Engineer: The target is a bacterial fusion of alkaline phosphatase and a DnaJ domain-containing chaperone, or a portion of it: MLPLLFTPVTKGSGGSGGSGGSGRDLRAELPLTLEEAFHGGERVVEVAGRRVSVRIPPGVREGSVIRVPGMGGQGNPPGDLLLVVRLLPH

The starting binder is an antibody Fv, numbered sequentially along each chain: VH: EVQLQQPGPVLVKPGASVRMSCKASGYNIAKSDMNWVKQSHGKSLEWIGIISPSLDYIKYNQKFKGKATLTVDTSSSTAYMELNSLTSEDSAVYYCTRTEQSYETGEFKSYWGQGTSVTVSS VL: DVVLTQTPLSLPVNIGDQASISCKSTKSLQDSNGVNFLDWYLQKPGQSPQLLIYLVSKRASGVPDRFSGSGSGTDFTLKISRVEAEDLGVYYCFQNIDTPTFGSGTKLEIK

Co-folded model of the target and the binder:
Amino acid sequence: MLPLLFTPVTKGSGGSGGSGGSGRDLRAELPLTLEEAFHGGERVVEVAGRRVSVRIPPGVREGSVIRVPGMGGQGNPPGDLLLVVRLLPH
Amino acid sequence: EVQLQQPGPVLVKPGASVRMSCKASGYNIAKSDMNWVKQSHGKSLEWIGIISPSLDYIKYNQKFKGKATLTVDTSSSTAYMELNSLTSEDSAVYYCTRTEQSYETGEFKSYWGQGTSVTVSS
Amino acid sequence: DVVLTQTPLSLPVNIGDQASISCKSTKSLQDSNGVNFLDWYLQKPGQSPQLLIYLVSKRASGVPDRFSGSGSGTDFTLKISRVEAEDLGVYYCFQNIDTPTFGSGTKLEIK
Repeated sequence: MLPLLFTPVTKGSGGSGGSGGSGRDLRAELPLTLEEAFHGGERVVEVAGRRVSVRIPPGVREGSVIRVPGMGGQGNPPGDLLLVVRLLPH
Repeated sequence: EVQLQQPGPVLVKPGASVRMSCKASGYNIAKSDMNWVKQSHGKSLEWIGIISPSLDYIKYNQKFKGKATLTVDTSSSTAYMELNSLTSEDSAVYYCTRTEQSYETGEFKSYWGQGTSVTVSS
Repeated sequence: DVVLTQTPLSLPVNIGDQASISCKSTKSLQDSNGVNFLDWYLQKPGQSPQLLIYLVSKRASGVPDRFSGSGSGTDFTLKISRVEAEDLGVYYCFQNIDTPTFGSGTKLEIK
């Protein structure tokens, strides 16, 4: 069984954040089967101890980015979570 | 098989600090989050905080900011929590725990250490 | 913080009885997509908590089908259709839609 992986991609751990400023964006990989990518759907993911339901558009491709508003790093406003699609081998 | 191994009971003096370990096996600690939970006698479970090495991110429950410090040593596959300025109110069992989700089924699994009992006594 | 209140706090039963445990949240655990983020844990005597039910009604791996969960919004229920000795312990509901919190706990014990 391969667990859902949330690892940073290029540009370190996400966007910038400062004291009293905007939260940084966080980037994580979202592994999908080809069937999930083709059909789309809804996926519950857990990131940094919080859960969110995420709508996956039908037809996403390798490297597609799904933005989840407000689920990134702490700040005012909070940053976003960027889920980078990784298509799994058949 | 995923396992989280914690040390046995410790006795510490008020005002001291204690650092407890959570040795992880069966997965890559650098790519997963680690939570810490406090259980006092006669009280419910309290979430202390989370450390995410892959996201370079730590979040504490406001109640535990300044009390707890979370770290991870990826080379030894060990997470740590340090509690400072100990009082009798810090006497509790402390757990490390993680959740994973199967990408194939969407199933959540939860893994817990056996807990470290901390007793603060004069 | 979201407060989860369980009733009853203590639930004495005989083996084979049905048991029902309530969890009430001060804030809706339902998101804009209609998904409710409420889990149940069981802590058996002398053991660490173990995940029993996730997302209201889904049983964790190895959990028998005598356990079922239901509810939405702020009101949730865990039921055990026929209590067995291995089911004894403290049941906690749990949410992490925001800062994670655990319910007050319900101790299931033999009369």

Where do they meet?

Analyst: Mainly along the target's strands E42 to V47 and R50 to S53, the turn between them, and its N-terminal loop. Every structure and binding effect here is computed rather than measured. Binder residues are always marked heavy or light; all others are the target's. Each step starts from the baseline, the best design so far.

Engineer: Do heavy D33L and heavy Y103T make the binder less effective?

Analyst: Yes, it is predicted to be less effective, so both are dropped. Heavy L33 packs against A48 but cannot keep aspartate's hydrogen bond to its backbone. Heavy T103 leaves L88, hydrogen bonds to L2 and touches P3, L4 and P31. The lost bond at the turn may outweigh those gains, though neither substitution is isolated.

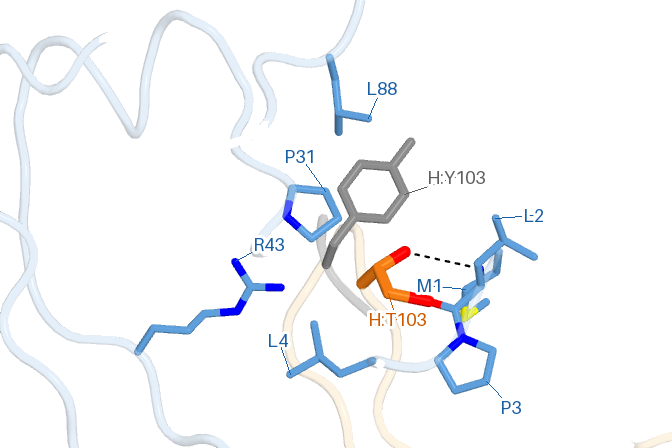
Heavy Y103T near L2, P31, R43 and L88, with the old side chain gray, the new orange and target residues blue. Dashes in these pictures mark polar contacts in a single prediction; the text goes by what most predictions agree on, which may be fewer bonds.

Engineer: Should heavy F108M with light D39I be considered a gain-of-binding variant?

Analyst: No, it shows a large predicted loss, and the baseline stays. Heavy F108 lies against V44, E46 and R51, while light D39 forms a salt bridge with R51. The variant cannot be placed reliably, so its contacts are unknown. Taking both ring and countercharge from that arginine is a plausible cause.

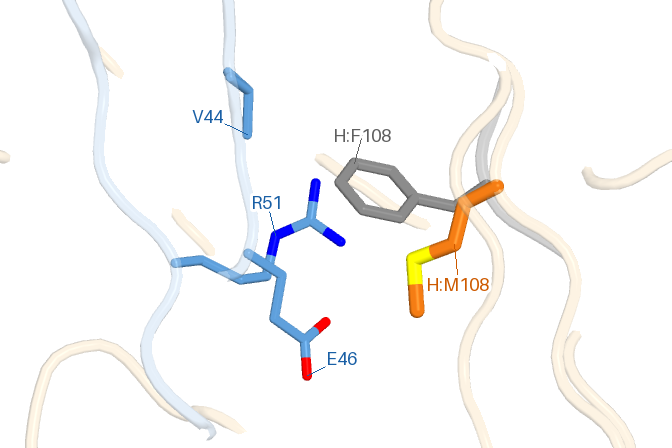
Heavy F108M with V44, E46 and R51.

Engineer: Would heavy E100K and light F37Q compromise the hold?

Analyst: Unlikely; the modelled hold stays about the same, and neither is kept. Heavy K100 loses contact with P3. Light Q37 retains only R51, where phenylalanine also covers V44, V52 and S53. New hydrogen bonds elsewhere, to the backbones of Q74 and S53, may compensate.

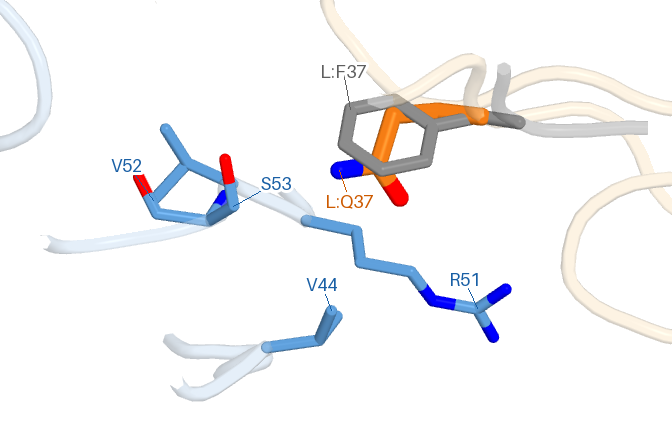
Light F37Q beside V44, R51, V52 and S53.

Engineer: Does combining heavy L55R, light F37M and light L55P enhance binding?

Analyst: No, it reduces predicted binding, so the baseline stands. Heavy R55 hydrogen bonds to the backbones of M71 and G72, whereas leucine only grazes the target. Light M37 keeps the ring's partners, but light P55 loses V44. The pose shifts, and contacts with R24, L88 and E42 are lost, possibly outweighing the new bonds.

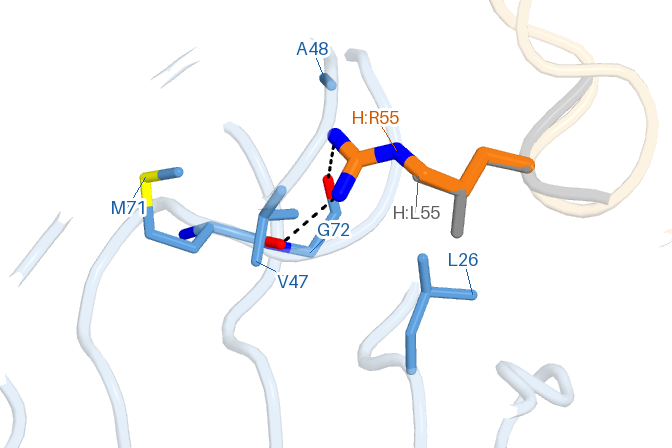
Heavy L55R near L26, A48, M71 and G72, with the old binder laid onto the new pose.

Engineer: What happens to affinity with heavy E104R and light V35F?

Analyst: Predicted affinity rises, and both enter the baseline. Heavy R104 hydrogen bonds to the backbone of P89, where glutamate has no lasting contact. Light V35 touches only S53, while phenylalanine also reaches E42 and V44, its broad ring spanning both strands. Either substitution could supply the gain.

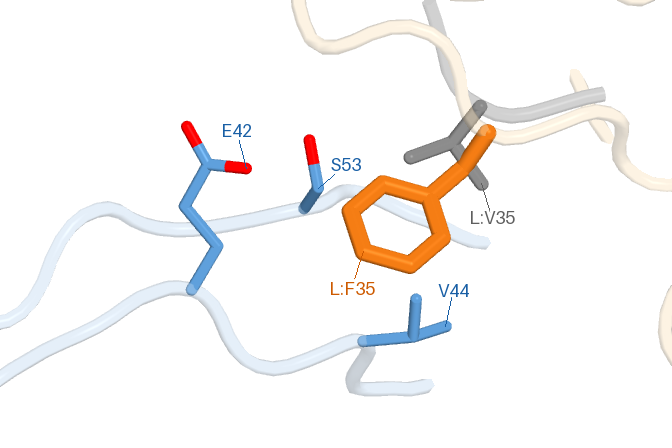
Light V35F against E42, V44 and S53.

Engineer: With heavy F108Y and light P100T, would the binder hold on more firmly?

Analyst: No, about as firmly in the prediction, and neither is retained. Heavy Y108 keeps a ring against R51 but gives up V44 and E46. Light T100, like proline, only brushes G49. A new hydrogen bond from light N96 to R51 may offset the lost packing.

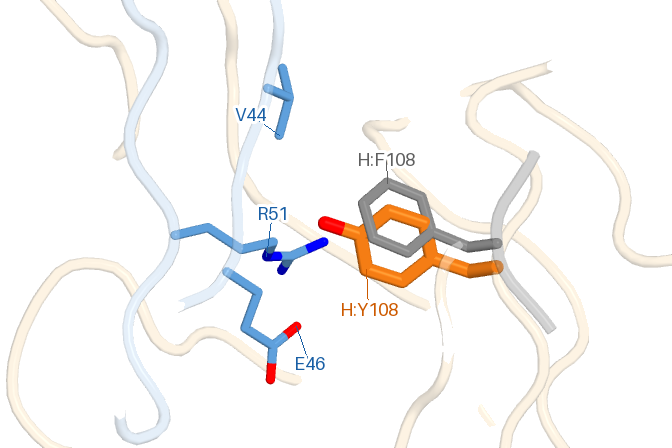
Heavy F108Y beside V44, E46 and R51.

Engineer: Do heavy Y57R and heavy R98P render the binder less effective?

Analyst: Yes, computed binding weakens, and both are discarded. Heavy Y57 rests on L26, A48, G73 and Q74; arginine trades that for a hydrogen bond to the G72 backbone. The binder shifts and loses bonds to R24 and V44. Heavy 98 has no stable target contact either way, but proline might distort the base of CDR-H3.

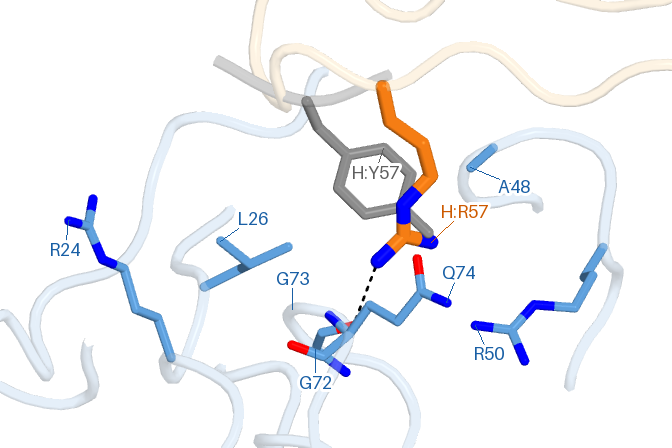
Heavy Y57R among L26, A48, G72, G73 and Q74.

Engineer: Does heavy S54I with heavy F108H count as a gain of binding?

Analyst: No, it is expected to lose binding, leaving the baseline unchanged. Heavy I54 packs against F6, which serine merely skims. Heavy H108 keeps R51 but loses V44 and E46, and light N96 loses its bond to E46. Tyrosine gives up the same packing without penalty, so histidine's smaller, polar ring or the isoleucine may be responsible.

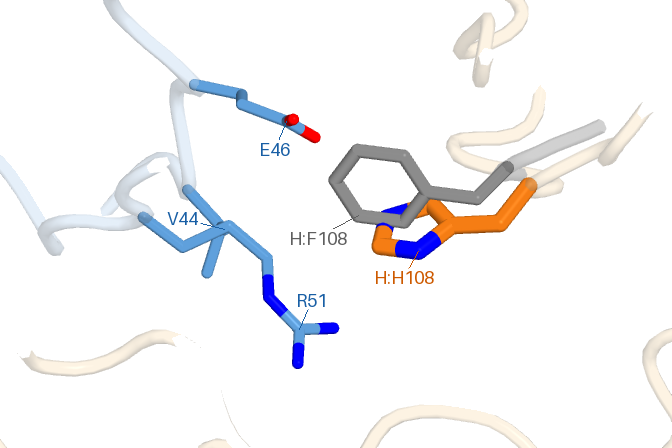
Heavy F108H beside V44, E46 and R51.

Engineer: Are heavy S32V, heavy K59Y and light F35I likely to loosen the hold?

Analyst: No, the predicted hold is much the same, and none carries forward. Heavy 32 stays off the target. Heavy Y59 removes a positive charge near R50 and hydrogen bonds to Q74, while light I35 keeps S53 but loses E42 and V44. The effects may cancel.

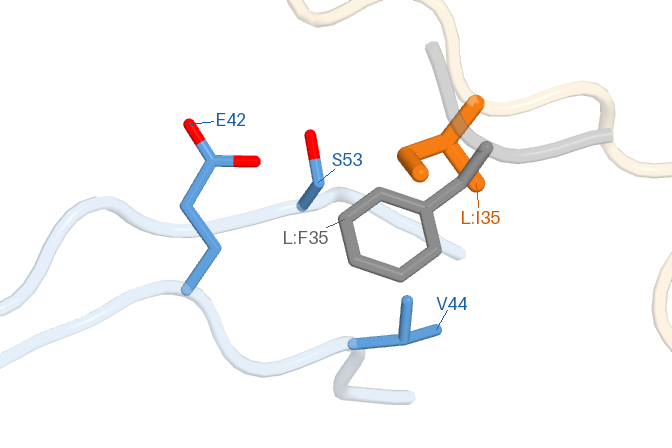
Light F35I near E42, V44 and S53.

Engineer: Does the variant with heavy Y57I and heavy Y103S enhance binding?

Analyst: Yes, it enhances modelled binding and becomes the baseline. Heavy I57 keeps only A48 of tyrosine's partners. Heavy S103 leaves L88, keeps P31, touches L4 and hydrogen bonds with L2 and R43, while heavy Q101 pairs with the L4 backbone. A small hydroxyl side chain may let the target's N-terminus settle close. Threonine makes similar bonds in the weaker heavy D33L variant, so the accompanying substitution probably matters.

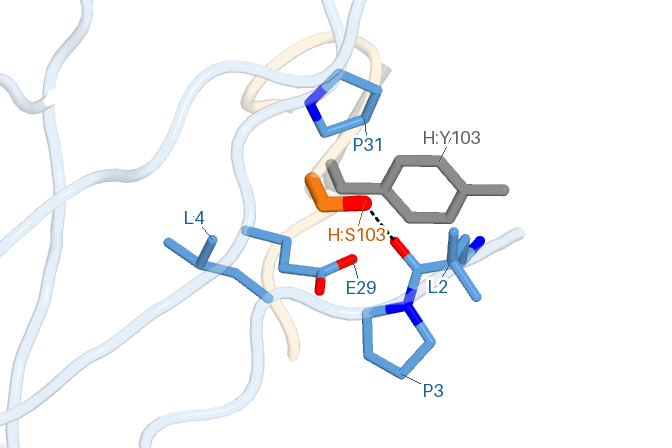
Heavy Y103S near L2, P3, L4 and P31, with the old binder laid onto the new pose.

Engineer: How does affinity respond to light F35L and light F37V?

Analyst: Predicted affinity falls, so both phenylalanines stay. Light L35 keeps V44 and S53 but loses E42, and light V37 keeps R51 but loses V44 and V52. Removing both rings probably leaves the strands too thinly covered.

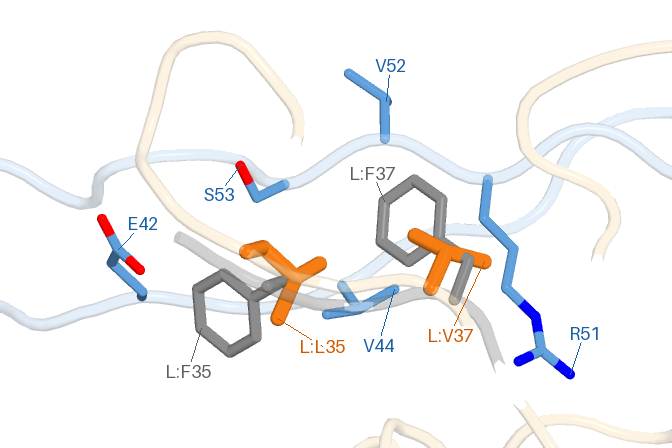
Light F35L and light F37V over E42, V44 and R51 to S53.

Engineer: Would heavy S103K with light F37V give a firmer grip?

Analyst: No, the computed grip is about equal, and the baseline remains. Heavy K103 gives up the L2 bonds but reaches M1 and L88, keeping P31 and R43. Light V37 again touches only R51. Losing this ring seems tolerable with light F35 present, unless lysine's contacts mask a cost.

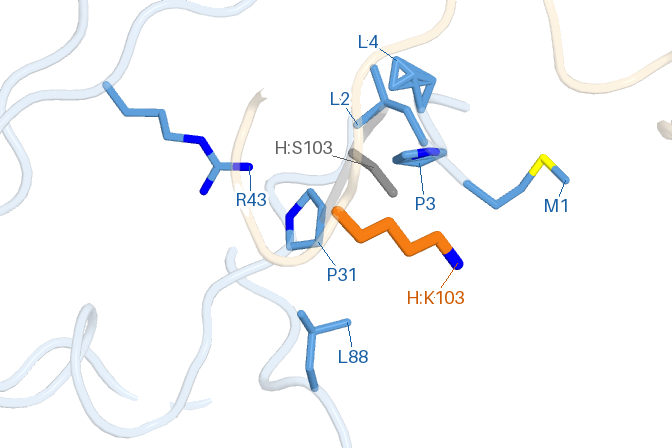
Heavy S103K among M1, L2, P31, R43 and L88.

Engineer: Do heavy E100Y, heavy S103W and heavy R104H make binding less effective?

Analyst: Yes, by prediction, and the set is rejected. Heavy Y100 keeps P3 and bonds to the M1 backbone. Heavy W103 packs widely, including on L30, V45 and I56, but the L2 bonds vanish, as does heavy Q101's pairing with L4. Heavy H104 leaves L88 and replaces a salt bridge to E36 with a hydrogen bond. Extra bulk apparently fails to repay those polar losses.

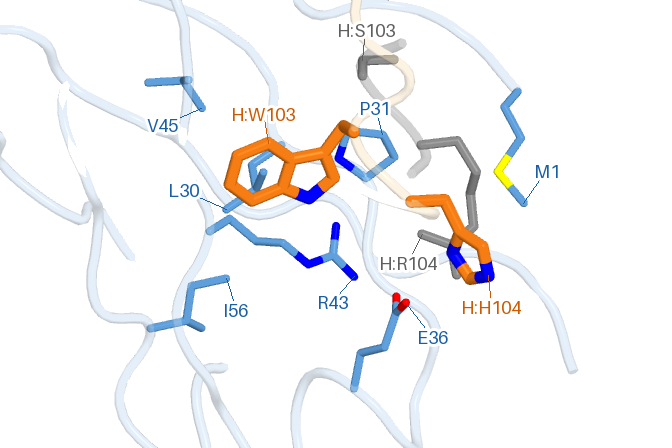
Heavy S103W and heavy R104H near M1, L30, E36, R43 and V45.

Engineer: Is heavy S102D with light S32G a gain-of-binding variant?

Analyst: No, the predicted effect is neutral, and neither is adopted. Heavy D102 touches M1 just as serine does, and light 32 makes no lasting contact in either form.

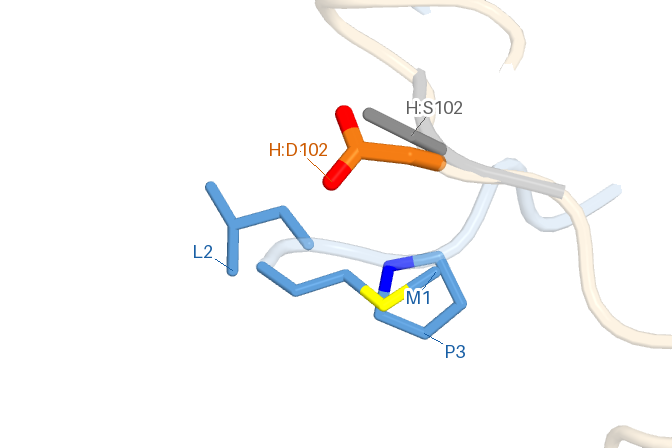
Heavy S102D beside M1, L2 and P3.

Engineer: Would heavy K31R, heavy D33S and heavy E100Y compromise the hold?

Analyst: Unlikely; the hold is predicted to tighten, and all three join the baseline. Heavy R31 rests on L5 as lysine does. Heavy S33 loses the A48 bond, and heavy Y100 keeps P3 but loses M1. Heavy I58 gains a backbone bond to Q74, yet the contacts do not clearly explain the gain. The A48 bond looks dispensable here, so any cost of heavy D33L may instead reflect leucine's bulk.

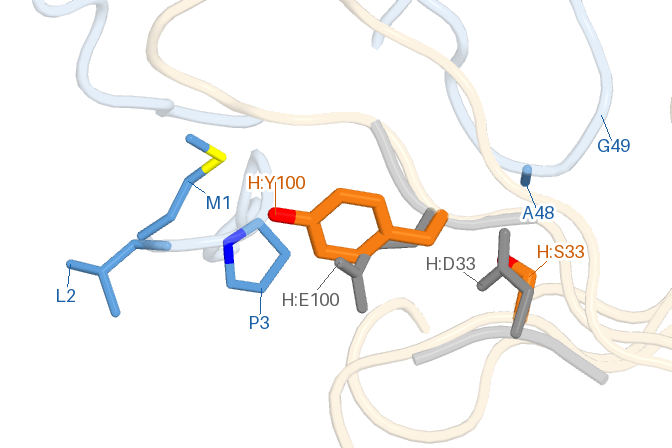
Heavy E100Y and heavy D33S with M1, P3, A48 and G49.

Engineer: Which design is best overall?

Analyst: That baseline, predicted to bind far better than the start. It carries light V35F and the heavy substitutions K31R, D33S, Y57I, E100Y, Y103S and E104R: VH: EVQLQQPGPVLVKPGASVRMSCKASGYNIARSSMNWVKQSHGKSLEWIGIISPSLDIIKYNQKFKGKATLTVDTSSSTAYMELNSLTSEDSAVYYCTRTYQSSRTGEFKSYWGQGTSVTVSS VL: DVVLTQTPLSLPVNIGDQASISCKSTKSLQDSNGFNFLDWYLQKPGQSPQLLIYLVSKRASGVPDRFSGSGSGTDFTLKISRVEAEDLGVYYCFQNIDTPTFGSGTKLEIK

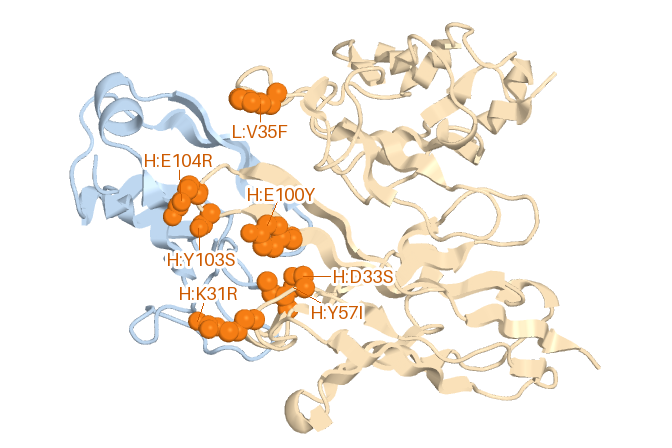
The final complex, with the target pale blue, the binder pale orange and changed side chains as orange spheres.

Engineer: What does this target want from a binder?

Analyst: The predictions favor aromatic cover over the strands around V44 and R51, from light F35, light F37 and heavy F108, with acidic light D39 pairing with R51. Tyrosine also appears acceptable at heavy 108. Along the target's N-terminus, they favor hydrogen bonds from heavy Q101 and a small heavy S103, though lysine is tolerated there. The best design also puts hydrophobic heavy I57 against A48, heavy Y100 against P3 and arginine at heavy 104.

They most disfavor removing heavy F108's ring and light D39's charge together. Weaker predicted binding also accompanies losing both rings at light 35 and 37, leucine at heavy 33, arginine at heavy 55 or 57, tryptophan at heavy 103, histidine at heavy 108, and proline at heavy 98 or light 55. Every step combines substitutions, so these individual preferences remain inferences.